Researcher: The target is a beta-lactamase from Campylobacter concisus, possibly a single domain of it: MLQPSELVSRAKEYEKASKLYFKACKLDFADACNNLASLYDDALGVEKDDEVAFRYYNKACRLDSASGCKHLAYFYYHGIGTKKDKKLSKKELNKACKLGLKEACEIVRDFH

The starting nanobody is: EVQLVESGGGLVQAGGSLRLSCVASGIIGRNGERAWYRQPPGNERDWVATIFRDWTSYADSVKGRFTVSRDNAKNTLYLQMNSLEPEDTATYYCWDQFLQIWGQGTLVTVSS

The predicted pose of the binder on its target:
Amino acid sequence: MLQPSELVSRAKEYEKASKLYFKACKLDFADACNNLASLYDDALGVEKDDEVAFRYYNKACRLDSASGCKHLAYFYYHGIGTKKDKKLSKKELNKACKLGLKEACEIVRDFH
Amino acid sequence: EVQLVESGGGLVQAGGSLRLSCVASGIIGRNGERAWYRQPPGNERDWVATIFRDWTSYADSVKGRFTVSRDNAKNTLYLQMNSLEPEDTATYYCWDQFLQIWGQGTLVTVSS
Repeated sequence: MLQPSELVSRAKEYEKASKLYFKACKLDFADACNNLASLYDDALGVEKDDEVAFRYYNKACRLDSASGCKHLAYFYYHGIGTKKDKKLSKKELNKACKLGLKEACEIVRDFH
Repeated sequence: EVQLVESGGGLVQAGGSLRLSCVASGIIGRNGERAWYRQPPGNERDWVATIFRDWTSYADSVKGRFTVSRDNAKNTLYLQMNSLEPEDTATYYCWDQFLQIWGQGTLVTVSS
């Protein structure tokens, strides 16, 4: 288990990463948008915000991040940060599969 | 620095079972993708299973025999391996998608 000083140091590292990912996402780097969304999704260095996470996962998916599309699909499936929409969930998961994410293809195969 | 440490490998007879663990040392996201890969002797690293929140996916070769799960309170990823076959012999690796880091691996040997 980490000591309190190590926990504070790790939180500062995530906060710095969020600022860098924000700048890179504004420059349309898909992985940065995906990583920024993940920080808001998991409250790493920023306060948890599902609506912000949804917007950045959506941008990542528009920029052809397979991981971004998979996360976006999950958010649509459960209505996290957006209205629940299983049709859009399947559509975005299909995109992740076509972008090469094998596990997304498996989930689409059993989609219900 | 976050590290992933696998354990639970060993020698087991065909038909047997093993449970692998992967412990994350540090602050790591709870909602991100974690995966198991394996590298058979003299071969490339192959995808085995992925867990992403409550979605799980498996390679065709392990479906029905392996189960991936996660305990977020312990920062631990598990792989329950049942009905083991000699072809399952490999070094098993844990992977975190967000940090893009690998564990050092745990060797599983399945004897006939």

Modeller: The structures are computed, and every binding outcome is a prediction drawn from them rather than a measurement.

Researcher: Numbering sequentially along each chain, the first round gives the nanobody Glu33Asp/Phe98Thr, in CDR1 and CDR3. What happens?

Modeller: The pair is predicted to improve binding and becomes the template, the best design so far. The shorter Asp33 keeps the salt bridge to the target's Lys70 and adds packing and a hydrogen bond with His71. Thr98 gives up phenylalanine's contact with the target's Asn35 but hydrogen-bonds to Ser38 and, through its backbone, Tyr21. The nanobody's Gly32 also gains a backbone bond to the target's Asp42. Neither substitution can take sole credit.

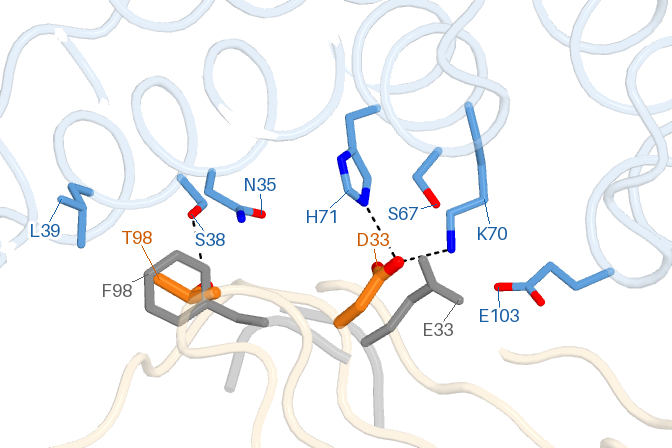
Glu33Asp/Phe98Thr near the target's Ser38, Leu39, Lys70 and His71, with old side chains gray, new ones orange and target residues blue. Here and below, any dashes link polar atoms that lie close in one sampled model; a bond that most other predictions lack is treated as absent in the text.

Researcher: What about Asp54Thr in CDR2?

Modeller: Predicted binding is about the same, so the template stands. Threonine loses aspartate's packing against the target's Tyr74 but preserves the hydrogen bond, which suggests that the negative charge is dispensable.

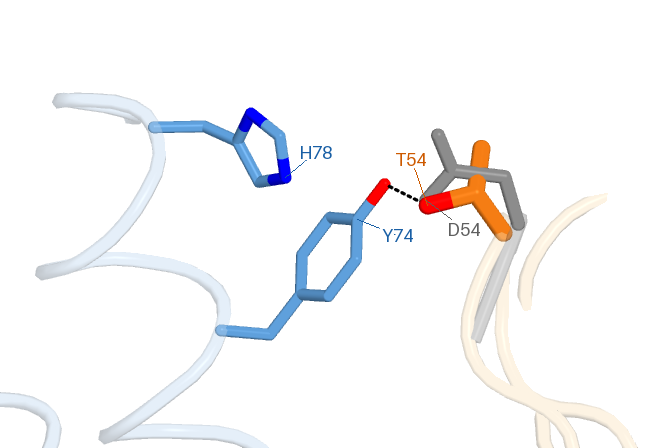
Asp54Thr with the target's Tyr74 and His78.

Researcher: And Thr98Glu in CDR3?

Modeller: That is predicted to impair binding severely. Threonine touches the target's Tyr21, Ser38 and Leu39, whereas glutamate finds no stable partner. The nanobody's Gly32 and Asp33 also let go of Asp42 and His71, respectively. A charged side chain probably suits this uncharged patch poorly.

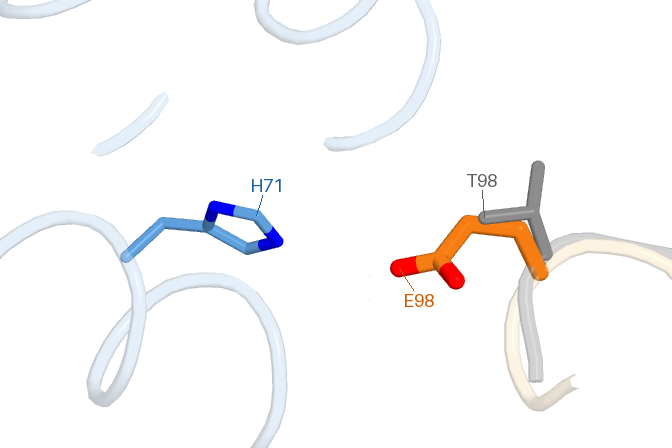
Thr98Glu and the target's His71, with the old binder laid onto the new pose.

Researcher: How does Gly26Lys in CDR1 fare?

Modeller: It impairs predicted binding and is dropped. Glycine only grazes the target's Leu2 and Arg10, and lysine reaches out to hydrogen-bond with Ser9. However, the nanobody's Ile27 stops packing against Tyr14, and Gly32 loses its bond to Asp42. The loop may shift once its flexible glycine is gone.

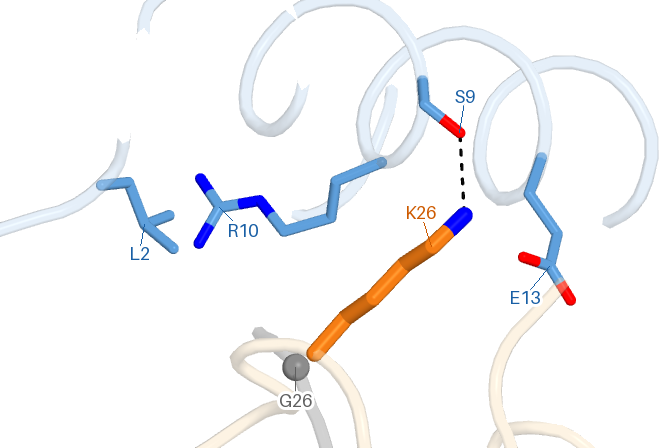
Gly26Lys with the target's Leu2, Ser9, Arg10 and Glu13.

Researcher: Next is Arg53Tyr in CDR2.

Modeller: The prediction is impaired binding. Tyrosine still lies against the target's Tyr74, but arginine's salt bridge to Asp41 becomes a neutral hydrogen bond. The nanobody's Asn31 loosens its hold on Asp41 too, and Asp33 loses its bond to His71. The cost may be spread across this polar network.

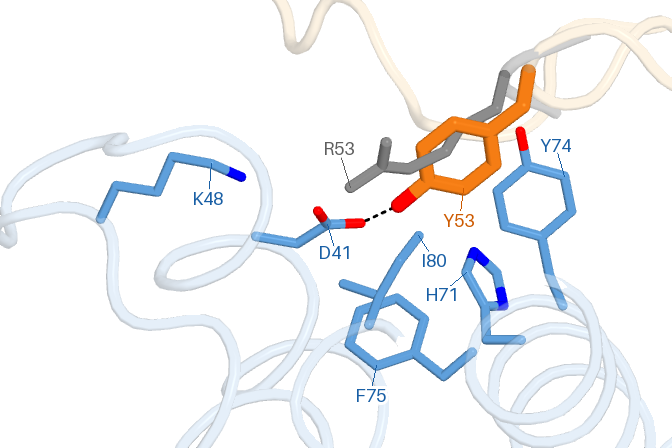
Arg53Tyr with the target's Asp41, Lys48 and Tyr74.

Researcher: What comes of Phe52Ile/Thr98Tyr, in CDR2 and CDR3?

Modeller: Together they are predicted to impair binding sharply. Phe52 rests on the target's His71 and Tyr74, while isoleucine touches Lys70 and His71 and leaves Tyr74. Tyr98 gains a hydrogen bond to Asp42 but loses threonine's bonds to Tyr21 and Ser38 and its packing on Leu39. Either substitution could be responsible.

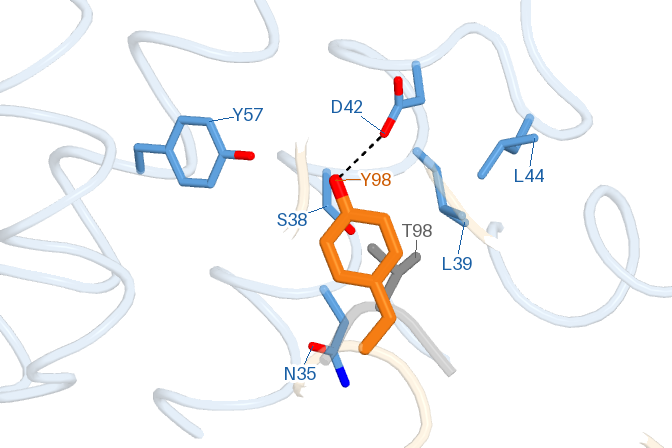
Thr98Tyr with the target's Ser38, Leu39 and Asp42.

Researcher: And Phe52Tyr on its own?

Modeller: It is predicted to improve binding, and it joins the template. The ring stays against the target's His71 and Tyr74, and the new hydroxyl can hydrogen-bond to Asp41. The likely benefit is a polar contact added while the aromatic packing is preserved.

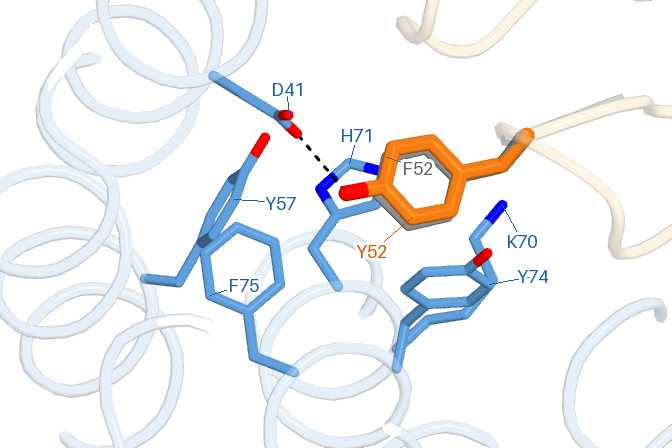
Phe52Tyr with the target's Asp41, His71 and Tyr74.

Researcher: What does Gly32Arg do in CDR1?

Modeller: Predicted binding is impaired. Glycine's backbone bond to the target's Asp42 disappears, and arginine merely brushes that residue and its surroundings, forming no salt bridge. The nanobody's Tyr52 also loses its bond to Asp41. Backbone placement seems to matter more here than an opposite charge.

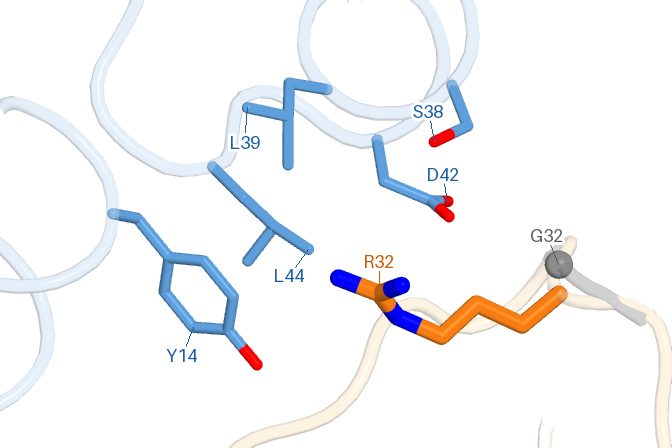
Gly32Arg with the target's Tyr14, Ser38, Leu39, Asp42 and Leu44.

Researcher: Take Asn31Asp/Trp55Leu, in CDR1 and CDR2.

Modeller: This round is predicted to impair binding. Asn31 hydrogen-bonds with the target's Asp41 and Asp42, but aspartate lacks the amide donor, brings a like charge and hardly makes contact. Trp55 covers the target's Ala73, Tyr74, Tyr77, Leu93 and Ile107, of which leucine reaches only Tyr74. Both losses plausibly hurt, though their shares are unknown.

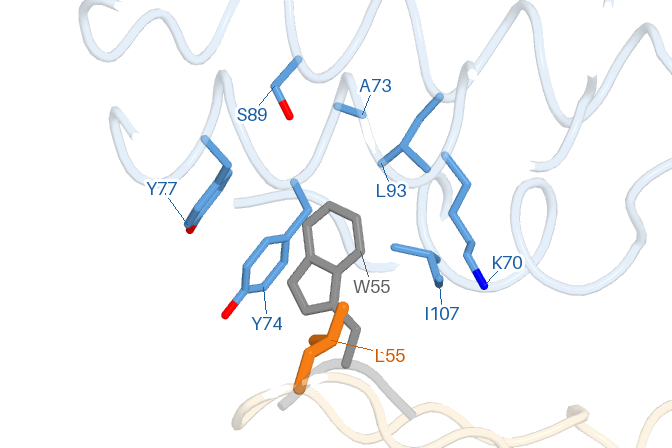
Trp55Leu with the target's Ala73, Tyr74, Tyr77, Leu93 and Ile107.

Researcher: How about Gly26Val/Tyr52Arg, in the same two loops?

Modeller: The models predict greatly impaired binding. Locally both look reasonable: Val26 packs against the target's Leu2 and Arg10, and Arg52 turns the bond with Asp41 into a salt bridge while staying on His71 and Tyr74. Yet the nanobody's Ile27 loses both its packing and its backbone bond with Tyr14, and Asp33 its bond with His71. As with Gly26Lys, CDR1 may be displaced, but Arg52 could share the blame.

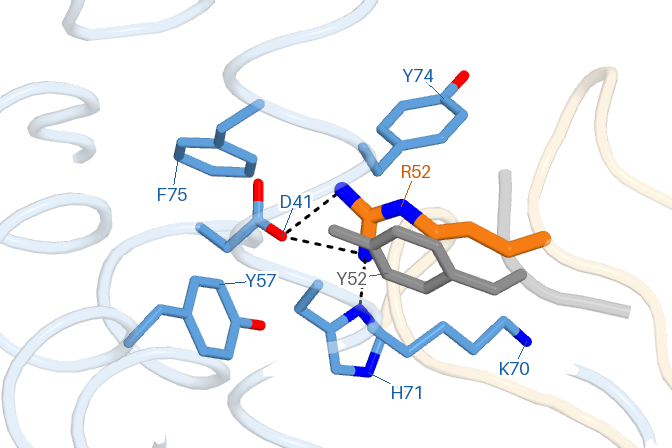
Tyr52Arg with the target's Asp41, His71 and Tyr74.

Researcher: What is the result for Thr98Leu in CDR3?

Modeller: Leucine is predicted to improve binding and is carried into the template. It trades threonine's hydrogen bonds with the target's Tyr21 and Ser38 for packing against Asn35 and Leu39. Given the result with glutamate, this patch appears to reward nonpolar contact more than polar groups.

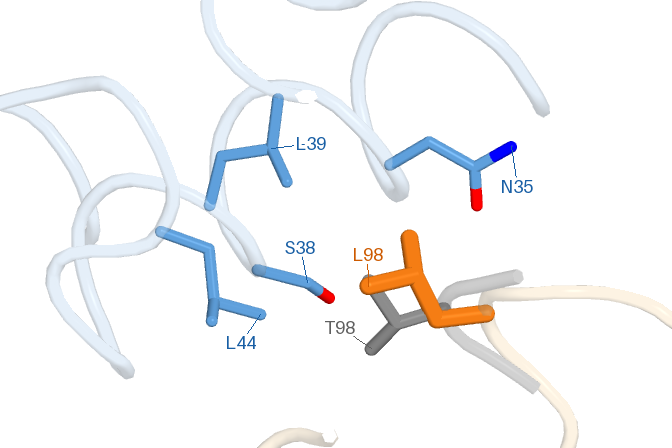
Thr98Leu with the target's Asn35, Ser38, Leu39 and Leu44.

Researcher: And Arg53His in CDR2?

Modeller: It leaves predicted binding essentially unchanged, so arginine stays. Histidine keeps the contact with the target's Tyr74, hydrogen-bonds to Asp41 in place of the salt bridge, and removes a positive charge near Lys48. The nanobody's Asn31 loses its bonds to Asp41. The salt bridge therefore looks optional, and the contacts don't clearly explain why tyrosine fares worse.

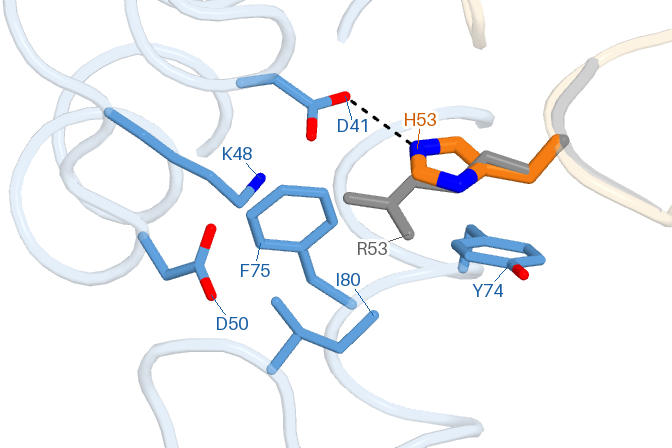
Arg53His with the target's Asp41, Lys48 and Tyr74.

Researcher: What about Asp33Asn/Arg53Phe, in CDR1 and CDR2?

Modeller: Binding is predicted to be impaired. Asn33 reduces the salt bridge with the target's Lys70 to a hydrogen bond and leaves His71. Phe53 packs against Asp41 and Tyr74 but cannot offer Asp41 a salt bridge or hydrogen bond, and the nanobody's Asn31 loses its bonds there as well. Weakening both polar anchors is a plausible cause.

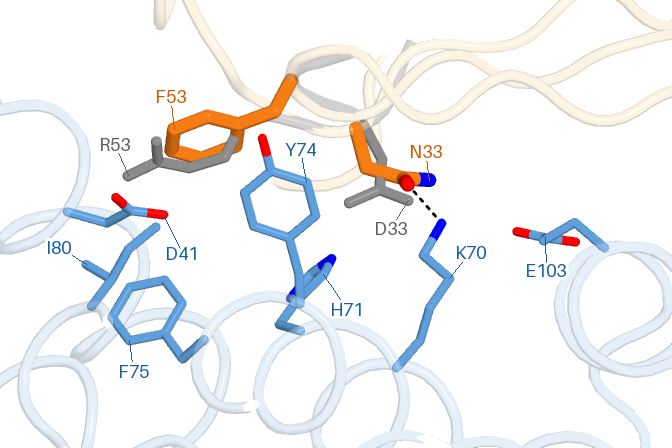
Asp33Asn/Arg53Phe with the target's Asp41, Lys70, His71 and Tyr74.

Researcher: Next comes Thr50Ser/Tyr58Leu, both in CDR2.

Modeller: There is no appreciable change in predicted binding, and the template holds. Serine sits against the target's Glu103 as threonine does, and position 58 only skims Glu106 with either side chain. The nanobody's Asn31 loses its bonds to Asp41, so those seem expendable when other contacts remain.

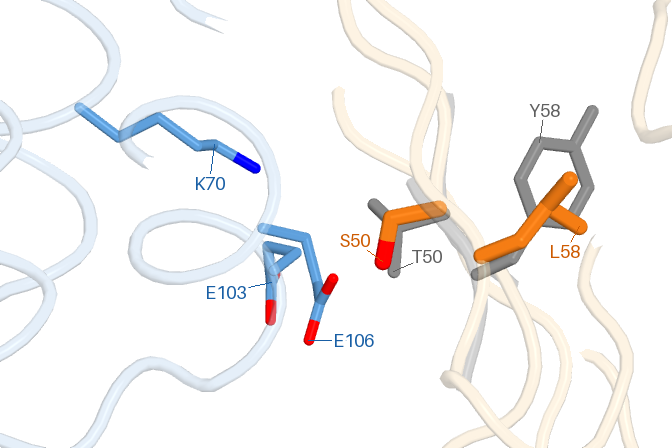
Thr50Ser/Tyr58Leu with the target's Lys70, Glu103 and Glu106.

Researcher: How does Arg30His/Ser57Arg, in CDR1 and CDR2, compare?

Modeller: It is expected to impair binding. His30 retains the backbone bond to the target's Asp42. Arg57 touches Glu103 and Glu106 just as serine does, without forming a salt bridge. Elsewhere, the nanobody's Tyr52 loses its bond to Asp41 and Trp47 leaves Lys102. Those indirect losses may matter, since the substituted positions show no clear cause.

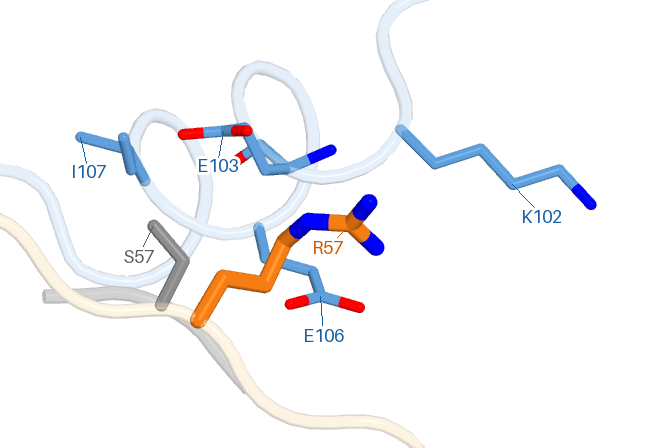
Ser57Arg with the target's Lys102, Glu103, Glu106 and Ile107.

Researcher: And Ile27Phe in CDR1?

Modeller: Predicted binding holds about level, so it is not adopted. Phenylalanine keeps isoleucine's contacts with the target's Arg10 and Tyr14 and exchanges Leu7 for Leu44. The nanobody's Leu98 and Leu99 lose some packing. Either hydrophobic side chain apparently serves.

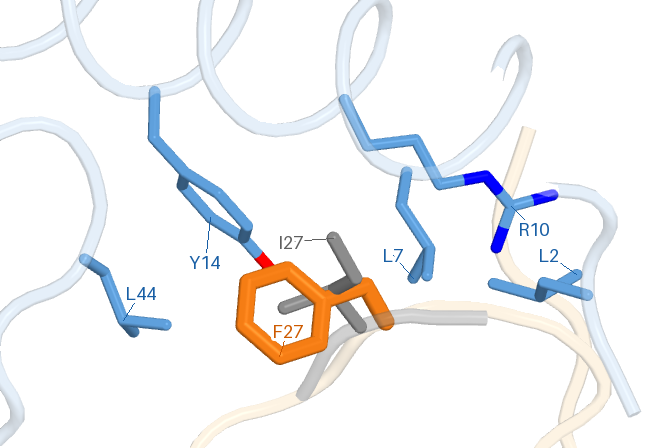
Ile27Phe with the target's Leu7, Arg10, Tyr14 and Leu44.

Researcher: What does Tyr52Leu do in CDR2?

Modeller: It is predicted to impair binding. Leucine still touches the target's His71 and Tyr74 and adds Lys70, but the hydrogen bond to Asp41 is gone, as is the bond from the nanobody's Gly32 to Asp42. Nonpolar bulk alone seems a poor replacement for a ring bearing a hydroxyl.

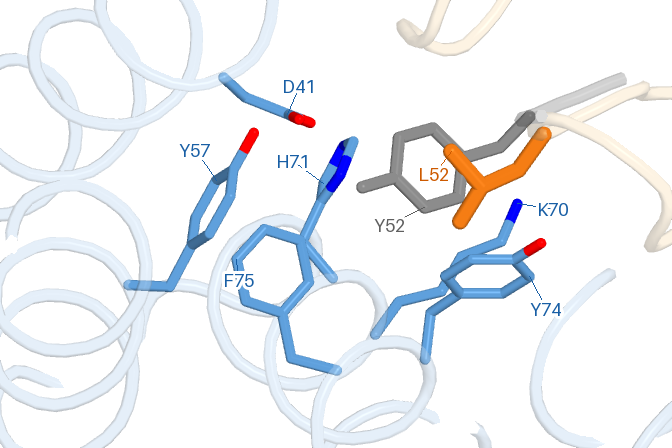
Tyr52Leu with the target's Asp41, Lys70, His71 and Tyr74.

Researcher: How about Tyr58Ile, also in CDR2?

Modeller: The predicted effect on binding is negligible, and tyrosine remains. Both side chains sit at the fringe, scarcely reaching the target's Glu106. The nanobody's Ser57 gains hydrogen bonds to Glu106 and the Glu103 backbone, with no evident benefit.

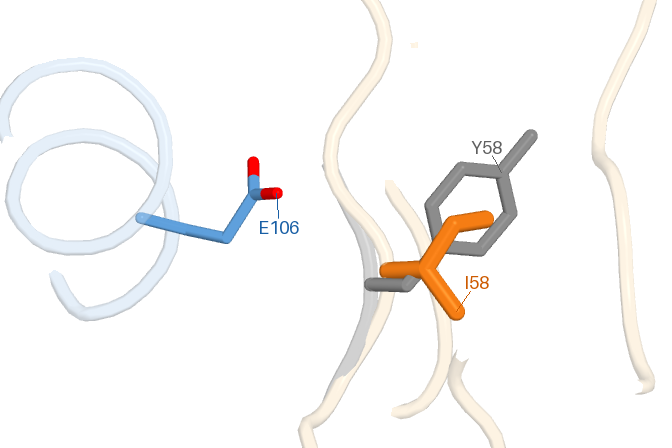
Tyr58Ile with the target's Glu106.

Researcher: And Arg30Lys in CDR1?

Modeller: The prediction is for similar binding, so the template is kept. This position bonds to the target's Asp42 through its backbone, which lysine supplies equally well.

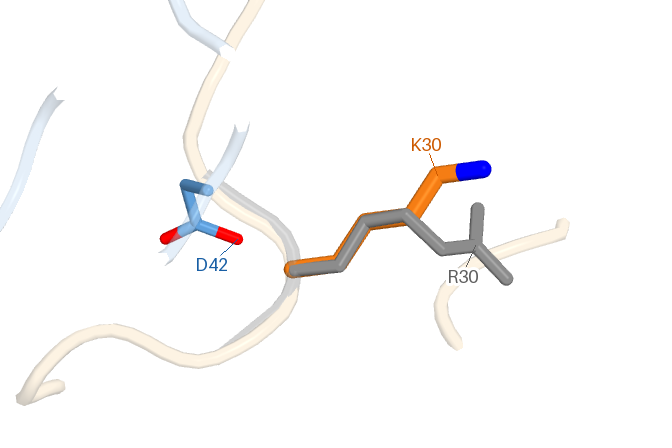
Arg30Lys with the target's Asp42.

Researcher: Which design is best overall?

Modeller: The template carrying Glu33Asp/Phe52Tyr/Phe98Leu, which is predicted to improve binding greatly over the start, with a confidently modelled interface. Its sequence is: EVQLVESGGGLVQAGGSLRLSCVASGIIGRNGDRAWYRQPPGNERDWVATIYRDWTSYADSVKGRFTVSRDNAKNTLYLQMNSLEPEDTATYYCWDQLLQIWGQGTLVTVSS

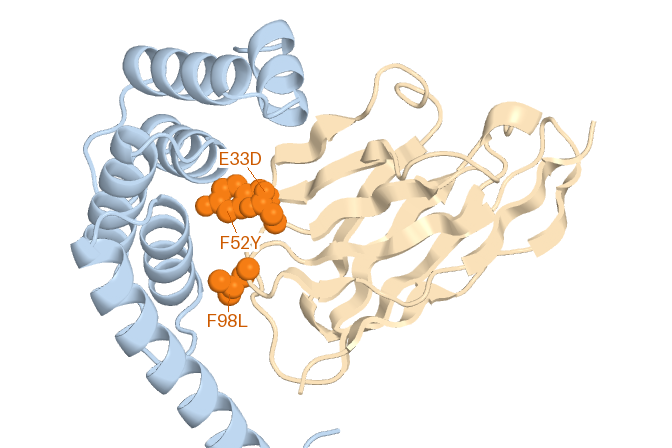
The final complex, with the target pale blue, the nanobody pale orange and side chains that differ from the start as orange spheres.

Researcher: So what does this target want from a binder?

Modeller: The predictions favor hydrogen-bonding partners around the target's Asp41 and Asp42: the nanobody's Asn31, the backbone at positions 30 and 32, tyrosine at 52, and arginine or histidine at 53. The best design also has a short acidic side chain at 33, facing the target's Lys70 and His71.

Around that polar center they favor hydrophobic packing: isoleucine or phenylalanine at 27 against the target's Tyr14, leucine at 98 against Asn35 and Leu39, and probably tryptophan at 55 across the patch around Tyr74 and Tyr77. Positions 30, 50, 54 and 58 tolerate some variation.

They argue against replacing Gly26 or Gly32 with long basic residues, and against glutamate at 98, leucine at 52 or tyrosine at 53. Above all, a new local contact is a poor bargain if it pulls CDR1 away from the target's Tyr14 or Asp42.